# Editing a minibinder against a Rho termination factor N-terminal domain-containing protein

The target is a Rho termination factor N-terminal domain-containing protein from an unclassified *Microbacterium*, and the sequence shown may be only one domain of it. The binder is a 75-residue minibinder. The structures here are computed models, and each reported effect on binding likewise comes from a calculation, not from an experiment.

Target sequence: MTEQHIVSAAAVKVSIGAAGGNRVAAILRRGDVVPGGVATEQIERLLDRGLIEAVEVADASDDSEAVSIPEGDPSEEWTAKQLDAYAVAKGIDLGSGKNKAEKAAALLAVQQ

Starting binder sequence: QSWRDVALRTIRRLRRLFPSPRFRENIMFLMILAREARSEREFLYAAEDGYDESPGGPLIRRIYRTAIERVRAFQ

Backbone model:
């Protein structure tokens, strides 16, 4: 399990980059994931002030291993993760806001 | 009257006083906070953290300090 942070305040301003190198300021909005490269000190300060929240997400390797694309055509029997993995593999943009049934239908429509 | 009204009025004045593009991002950040922060505490903490992480020259410091101190003085 990997810990990530999501912005809970209206916005935060983070500094991204190596401590001794170029650093870029970025404005993140409520709900954005805090990207890598933000100094640990800033992360701790943001957490202490309640401006971001820690969440647990699956590791990338676990996602890769846990998301095996089933054989056959996409269907509602697949998980949302499996449907998303299939879309990426086929180069299909599902967009946002789709539930599992909508994703399966969109993928089948592309296949004809 | 509320802390949000004070913040919005102050930041709109700062936007007029500092029209150069070099201030635009910082004023936009403060405006987002004033419009969308859930509380005075959230506004102040986020504004202070944003100042600490991207200190500019003396004018940018004045912009942040003005907004922060006006809201902090509100009761």
């Amino acid at each position: 399990m990997t810990e990530q942070h999501i912005v809970s305040a209206a916005a935060v301003k983070v500094s991204i980059g190596a401590a001794g190198g170029n650093r870029v300021a970025a404005i993140l909005r409520r709900g954005d994931v805090v990207p890598g490269g933000v100094a640990t000190e800033q992360i701790e300060r943001l957490l202490d002030r309640g401006l971001i929240e820690a969440v647990e997400v699956a590791d990338a390797s676990d996602d890769s291993e846990a998301v095996s694309i089933p054989e056959g055509d996409p269907s509602e029997e697949w998980t949302a993760k499996q449907l998303d993995a299939y879309a990426v593999a086929k180069g299909i943009d599902l967009g946002s806001g789709k539930n599992k049934a909508e994703k399966a239908a969109a993928l089948l429509a592309v296949q004809q | 009257q509320s802390w949000r009204d004070v913040a919005l009025r102050t930041i709109r004045r700062l936007r007029r006083l500092f029209p150069s593009p070099r201030f635009r991002e910082n004023i936009m950040f403060l405006m987002i906070l004033a419009r969308e922060a859930r509380s005075e505490r959230e506004f102040l903490y986020a504004a202070e953290d944003g100042y600490d992480e991207s200190p500019g020259g003396p004018l940018i410091r004045r912009i942040y300090r003005t907004a922060i101190e006006r809201v902090r003085a509100f009761q």

In the starting model, two binder helices and the loop between them cover one face of the target. Helix 2 of the binder lies over the target's strands. Its F29 is the most buried-looking contact, touching A11, V12, K13 and I27 of the target, while L33 meets A11 and I32 rests on R29. At the near end of this patch, binder E25 sits against the target's I27 and N26 hydrogen-bonds to K13. Further along, E36 pairs with R29.

Helix 3 of the binder faces a different surface, rich in arginine. Binder E42 forms a salt bridge with the target's R30, and D49 and E53 both form one with R45. Y45 covers R49 and L51, and A46 also touches L51. The target thus offers a greasy strip beside a positively charged one. Each mutant below changes one binder residue in the parent, meaning the best design so far. Before reading on from each edit, try to guess its effect.

1. The first edit is S54D, in the loop after the binder's helix 3. Following S54D, the complex with the target is predicted to be equally stable, so the parent stays as it was. S54 makes only slight contact with the target's K13 and A25. D54 reaches K13 with a salt bridge, and binder Y64 gains a hydrogen bond to the same lysine. Opposite charges suit each other here, yet the new pairing brings no predicted gain, perhaps because a charged pair at a loop adds little overall.

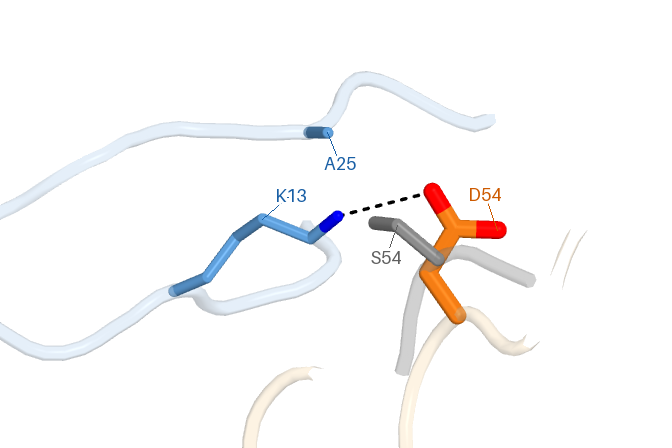
S54D in close-up, with the old side chain in gray, the new one in orange and the target's K13 and A25 in blue. Here and below, any dashes link polar atoms that lie close in one sampled model; the discussion ignores those that don't recur across predictions.

2. The next edit is E48Q, on helix 3 of the binder. Predicted affinity for the target following E48Q, with the parent as reference, is maintained, and the parent is kept. Both E48 and Q48 sit at the margin of the target's R49, so losing the charge probably matters little. The neighbors do shift: D49 trades its contacts with Q42 and R45 for R49 and L51, D52 pairs with R49, and Y45 lets go of L51. These changes seem to balance out.

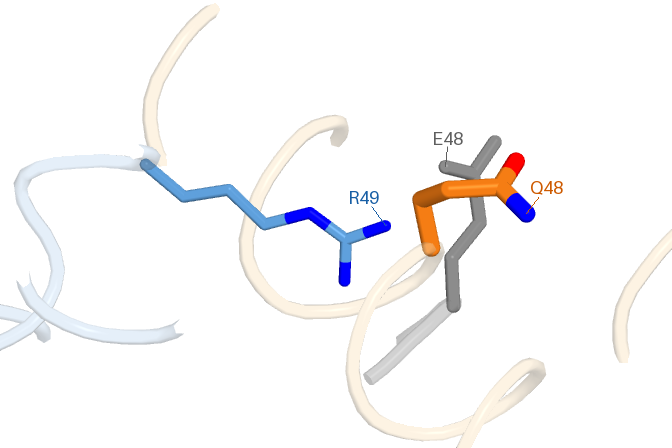
E48Q in close-up, with the target's R49.

3. Now E36Q, on helix 2 of the binder. In the E36Q mutant, recognition of the target is predicted to be equal to that of the parent, which remains in place. E36 forms a salt bridge with the target's R29, and its backbone hydrogen-bonds to R30. Q36 keeps the backbone bond and replaces the salt bridge with a hydrogen bond to R29. A neutral polar side chain of similar size appears able to stand in for the acid here.

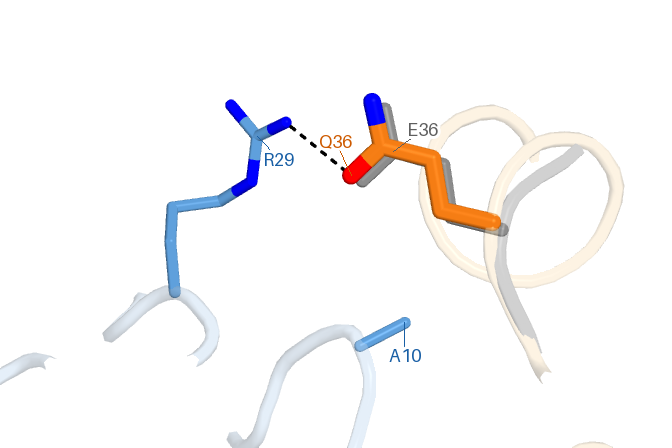
E36Q in close-up, with the target's A10 and R29.

4. The edit is A46Y, on helix 3 of the binder. Given A46Y, the mutant is expected to fall short of the parent in binding the target, and it is set aside. A46 is a small residue resting on L51. Y46 touches more of the target, adding A9 and A10, but binder E42 loses its contact with A9 and its side-chain hydrogen bond to the backbone of A10. E36 also loses its backbone bond to R30. New contacts by Y45, D49 and E53 don't make up for this. The likely reason is size: a bulky ring intrudes where its neighbors were already placed.

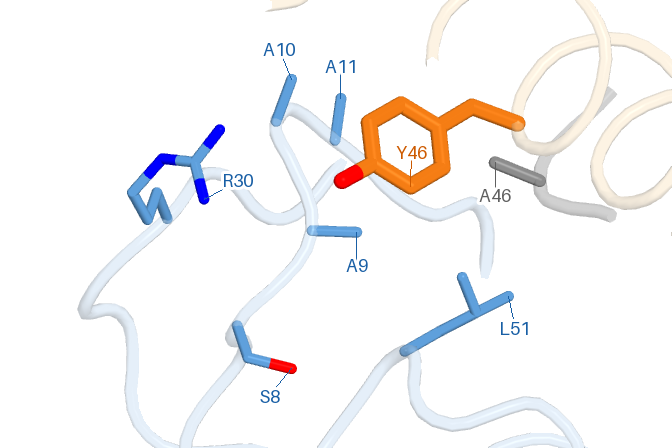
A46Y in close-up, with the target's S8, A9, A10, A11, R30 and L51.

5. The edit is E25M, on helix 2 of the binder. Following E25M, the complex with the target is predicted to be more stable, and this mutant becomes the new parent. E25 lays a charged side chain against the target's I27. M25 keeps that contact and adds A25. Elsewhere, the backbone of G50 hydrogen-bonds to K13, D52 pairs with R49, and E53 touches S15. A flexible, nonpolar side chain plausibly suits the nonpolar pair A25 and I27 better than an acid does, though the contacts gained elsewhere may contribute too.

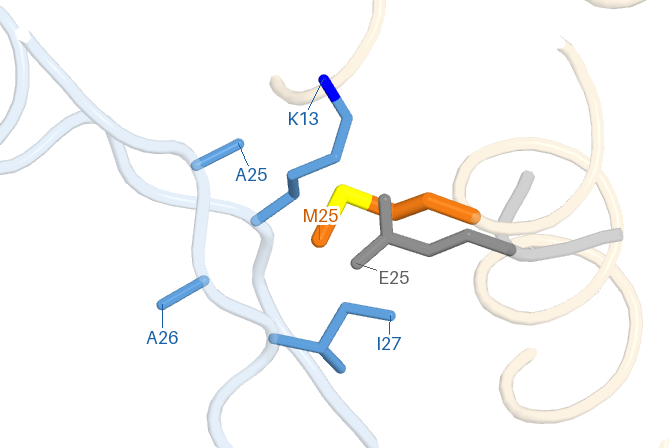
E25M in close-up, with the target's K13, A25, A26 and I27.

6. Position 48 on helix 3 returns with E48M. Predicted affinity for the target following E48M, with the parent as reference, is maintained, so the parent carries on. M48, like E48, only grazes the target's R49, and no other contact changes. Acid, amide and nonpolar side chains have now all given much the same result, which suggests that this position has little hold on the target.

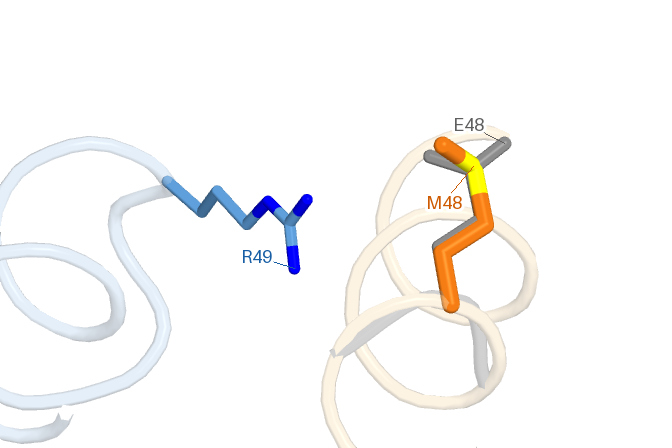
E48M in close-up, with the target's R49.

7. The edit is E53D, near the end of the binder's helix 3. In the E53D mutant, recognition of the target is predicted to be equal to that of the parent, which is retained. E53 touches S15 and Q42 and forms a salt bridge with R45. The shorter D53 gives up the salt bridge, stays against Q42, and its side chain hydrogen-bonds to the backbone of S15. One polar interaction seems to replace another.

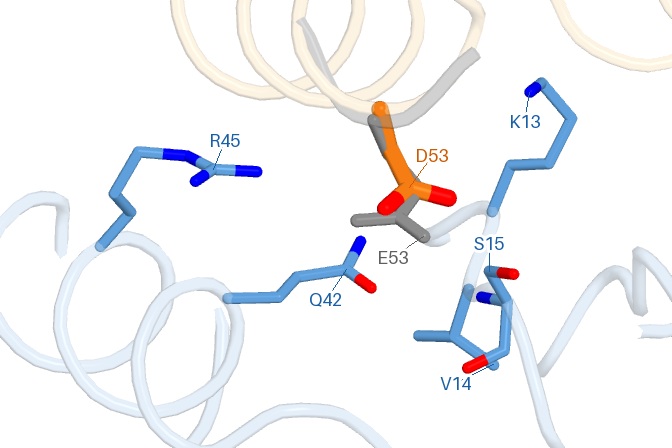
E53D in close-up, the old binder laid onto the new pose, with the target's K13, V14, S15, Q42 and R45.

8. The same position is now edited as E53N. Given E53N, the mutant is expected to equal the parent in binding the target, and the parent is unchanged. N53 keeps its place against Q42 and exchanges the salt bridge with R45 for a hydrogen bond, while contact with S15 is lost. Nearby, binder D49 gains contact with L51. As with D53, a side chain that still offers a polar partner appears sufficient.

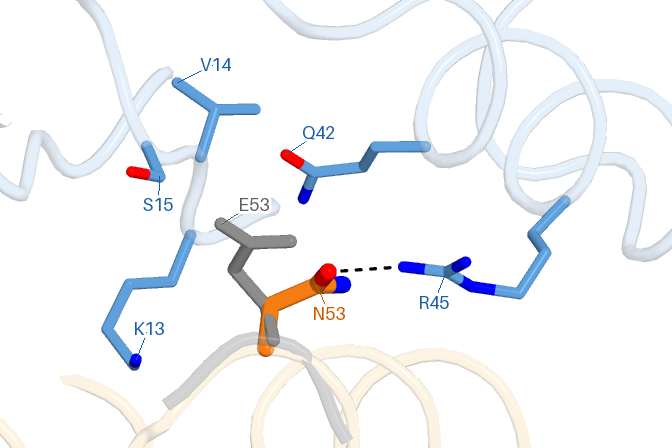
E53N in close-up, with the target's K13, V14, S15, Q42 and R45.

9. The edit is D49A, on helix 3 of the binder. Following D49A, the complex with the target is predicted to be equally stable, and the parent stands. This may surprise, since D49 hydrogen-bonds to Q42, forms a salt bridge with R45 and touches L46. A49 has none of these and only rests on R49. Binder E53 also loses S15, while Y64 gains a hydrogen bond to K13. The contacts alone don't explain why so much can be lost at no predicted cost.

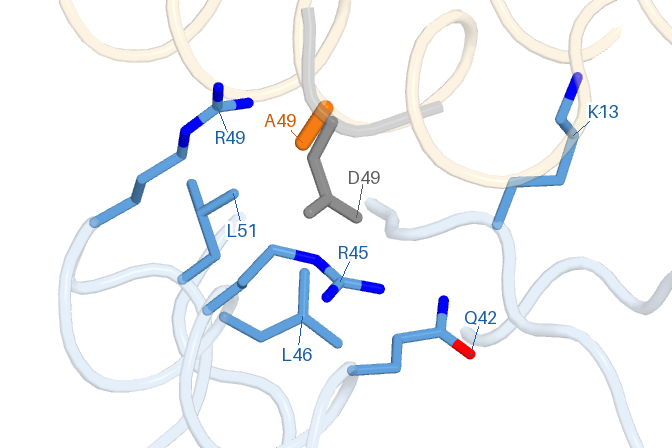
D49A in close-up, with the target's K13, Q42, R45, L46, R49 and L51.

10. The edit is D52Y, on helix 3 of the binder. Predicted affinity for the target following D52Y, with the parent as reference, increases, and the mutant becomes the new parent. D52 forms a salt bridge with the target's R49. Y52 gives that up and lies against R45 instead. A broad aromatic side chain can cover an arginine's long side chain, which may be worth more here than the single charge pair.

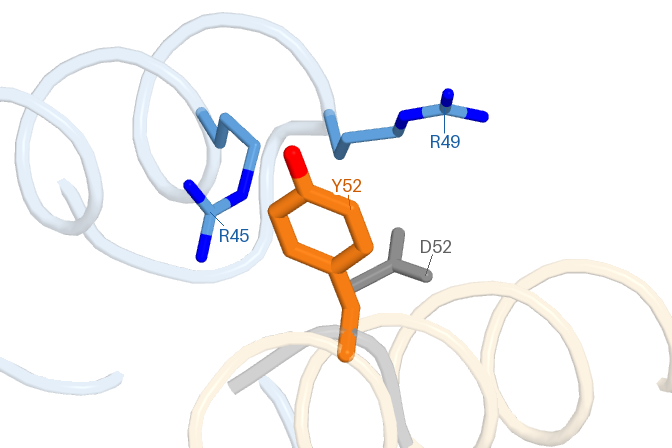
D52Y in close-up, with the target's R45 and R49.

11. The edit is G57R, in the loop after helix 3 of the binder. In the G57R mutant, recognition of the target is predicted to be improved over the parent, so this edit is carried forward. Neither G57 nor R57 holds any steady contact with the target. Three hydrogen bonds even disappear: those from the backbones of E36 and G50, to R30 and K13, and one from S54 to K13. The contacts offer no explanation for the gain, so it teaches no clear chemical rule.

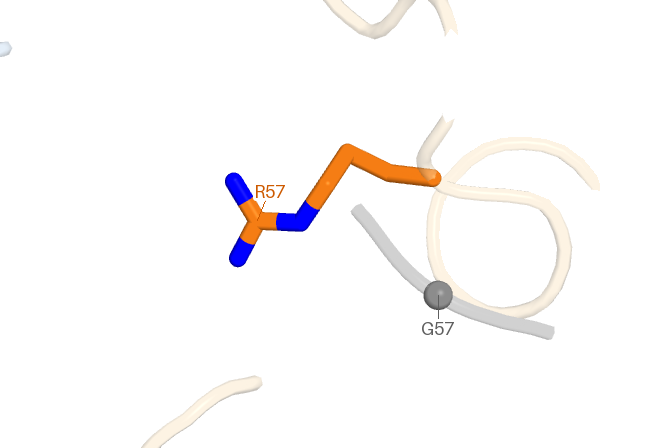
G57R in close-up; no target residue is close enough to be drawn.

12. The edit is R38T, in the loop between helices 2 and 3 of the binder. Given R38T, the mutant is expected to equal the parent in binding the target, and the parent is kept. R38 lies against the target's R30, placing two positive charges close together. T38 removes that repulsion but also most of the contact, leaving only a light touch on R30. The two effects may cancel.

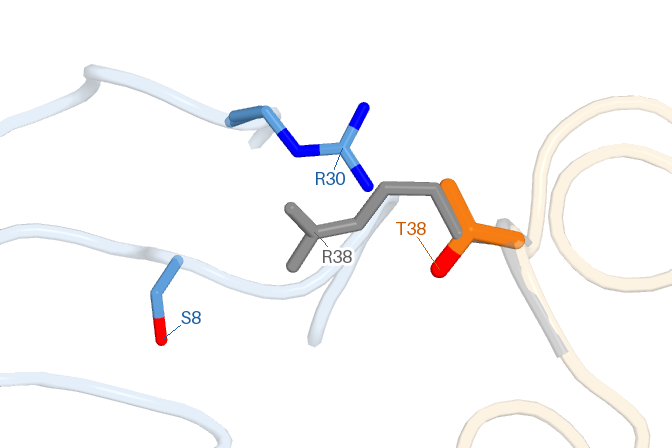
R38T in close-up, with the target's S8 and R30.

13. Position 53 on helix 3 is edited again, as E53L. Following E53L, the complex with the target is predicted to be less stable, and the mutant is dropped. In this parent E53 touches Q42 and forms a salt bridge with R45. L53 still meets Q42 and adds K13, but it has no polar group to offer R45. D53 and N53 each kept a hydrogen bond to the target and held level, so the loss of polarity is a reasonable suspect.

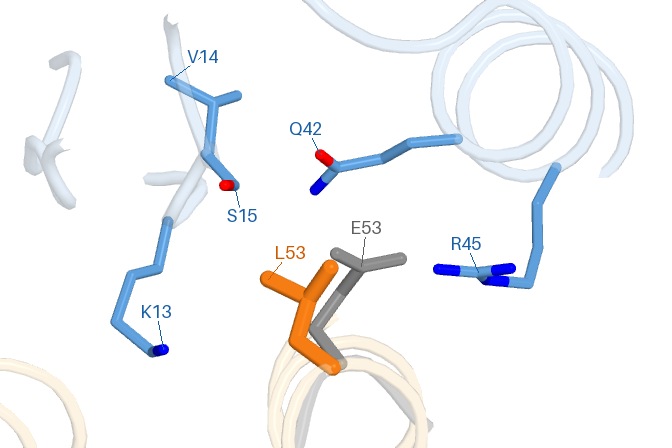
E53L in close-up, with the target's K13, V14, S15, Q42 and R45.

14. Position 49 on helix 3 is edited again, as D49K. Predicted affinity for the target following D49K, with the parent as reference, decreases greatly, and the parent remains. D49 bonds to Q42, pairs with R45 and touches L46. For K49 the model gives no trustworthy placement on the target, so its contacts can't be read. Since A49 was tolerated, the trouble probably lies less in losing the acid than in bringing a positive charge, and a long side chain, up to R45 and R49.

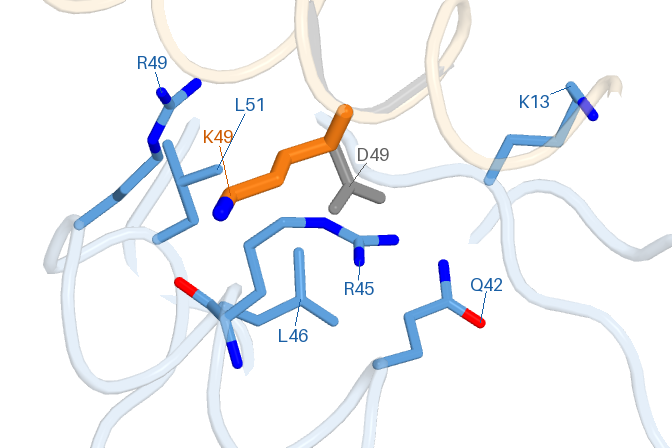
D49K in close-up, the mutant laid onto the earlier design's pose, with the target's K13, Q42, R45, L46, R49 and L51.

15. The edit is Y45N, on helix 3 of the binder. In the Y45N mutant, recognition of the target is predicted to be poorer than in the parent, which stays in place. Y45 spreads over R49 and L51. The side chain of N45 hydrogen-bonds to the backbone of R49 but no longer covers either residue, although binder Y52 moves into contact with R49. A small polar group seems a poor substitute for a large aromatic one here.

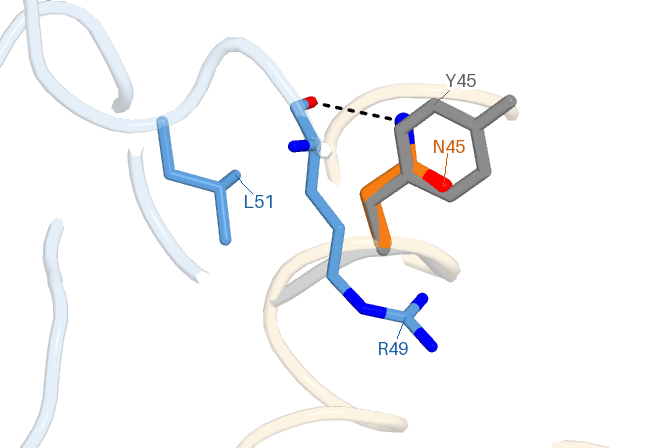
Y45N in close-up, the old binder laid onto the new pose, with the target's R49 and L51.

16. The edit is Y52F, on helix 3 of the binder. Given Y52F, the mutant is expected to equal the parent in binding the target, and the parent is kept. F52 rests on R45 just as Y52 does, and the backbone of Y45 gains a hydrogen bond to R49. The ring is what the two side chains share, so the tyrosine's hydroxyl appears dispensable.

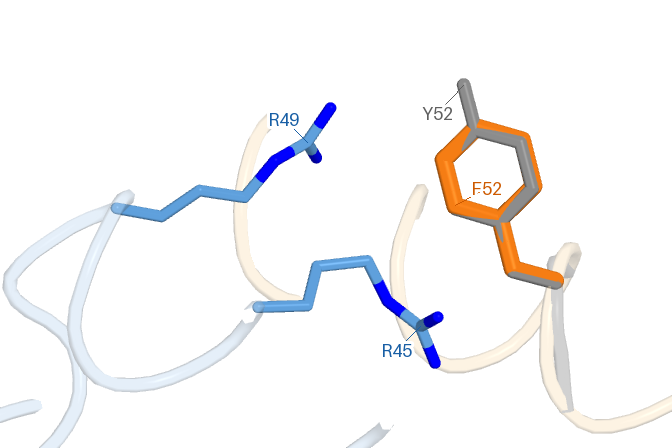
Y52F in close-up, with the target's R45 and R49.

The best design overall is therefore the starting binder with E25M, D52Y and G57R, and it is predicted to bind far better than the start.

Final binder sequence: QSWRDVALRTIRRLRRLFPSPRFRMNIMFLMILAREARSEREFLYAAEDGYYESPGRPLIRRIYRTAIERVRAFQ

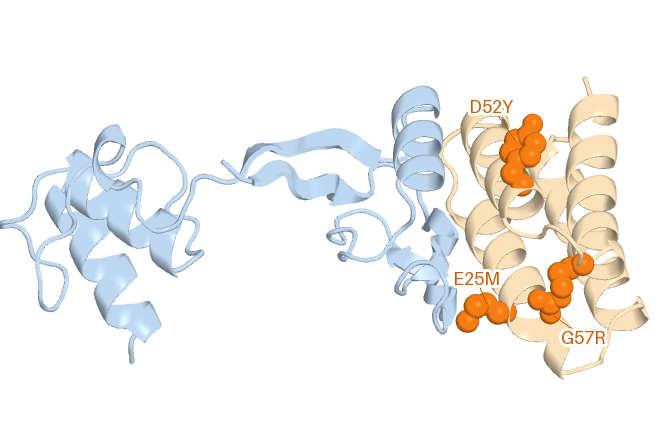
The whole final complex, target in pale blue and binder in pale orange, with the side chains that differ from the start as orange spheres.

What does this target want from a binder? The predictions favor matching each of its two surfaces. Over the strands, helix 2 should present nonpolar side chains: M25 toward A25 and I27, and F29, I32 and L33 along the rest of the strip, though those last three were never varied. N26 and E42, also untested, supply polar contacts to K13 and around A10 and R30. At position 36, either an acid or its amide serves R29.

Over the arginines, helix 3 does best with broad aromatic rings at 45 and 52, and at 52 tyrosine and phenylalanine do equally well. Position 53 should stay polar, as glutamate, aspartate or asparagine. Position 49 accepts aspartate or alanine, but a lysine should be avoided there. Position 46 is better kept small than filled with tyrosine. Positions 38, 48 and 54 tolerated every edit tried, so they are poor places to look for gains. R57 is worth keeping on the strength of its predicted benefit, but its cause remains open.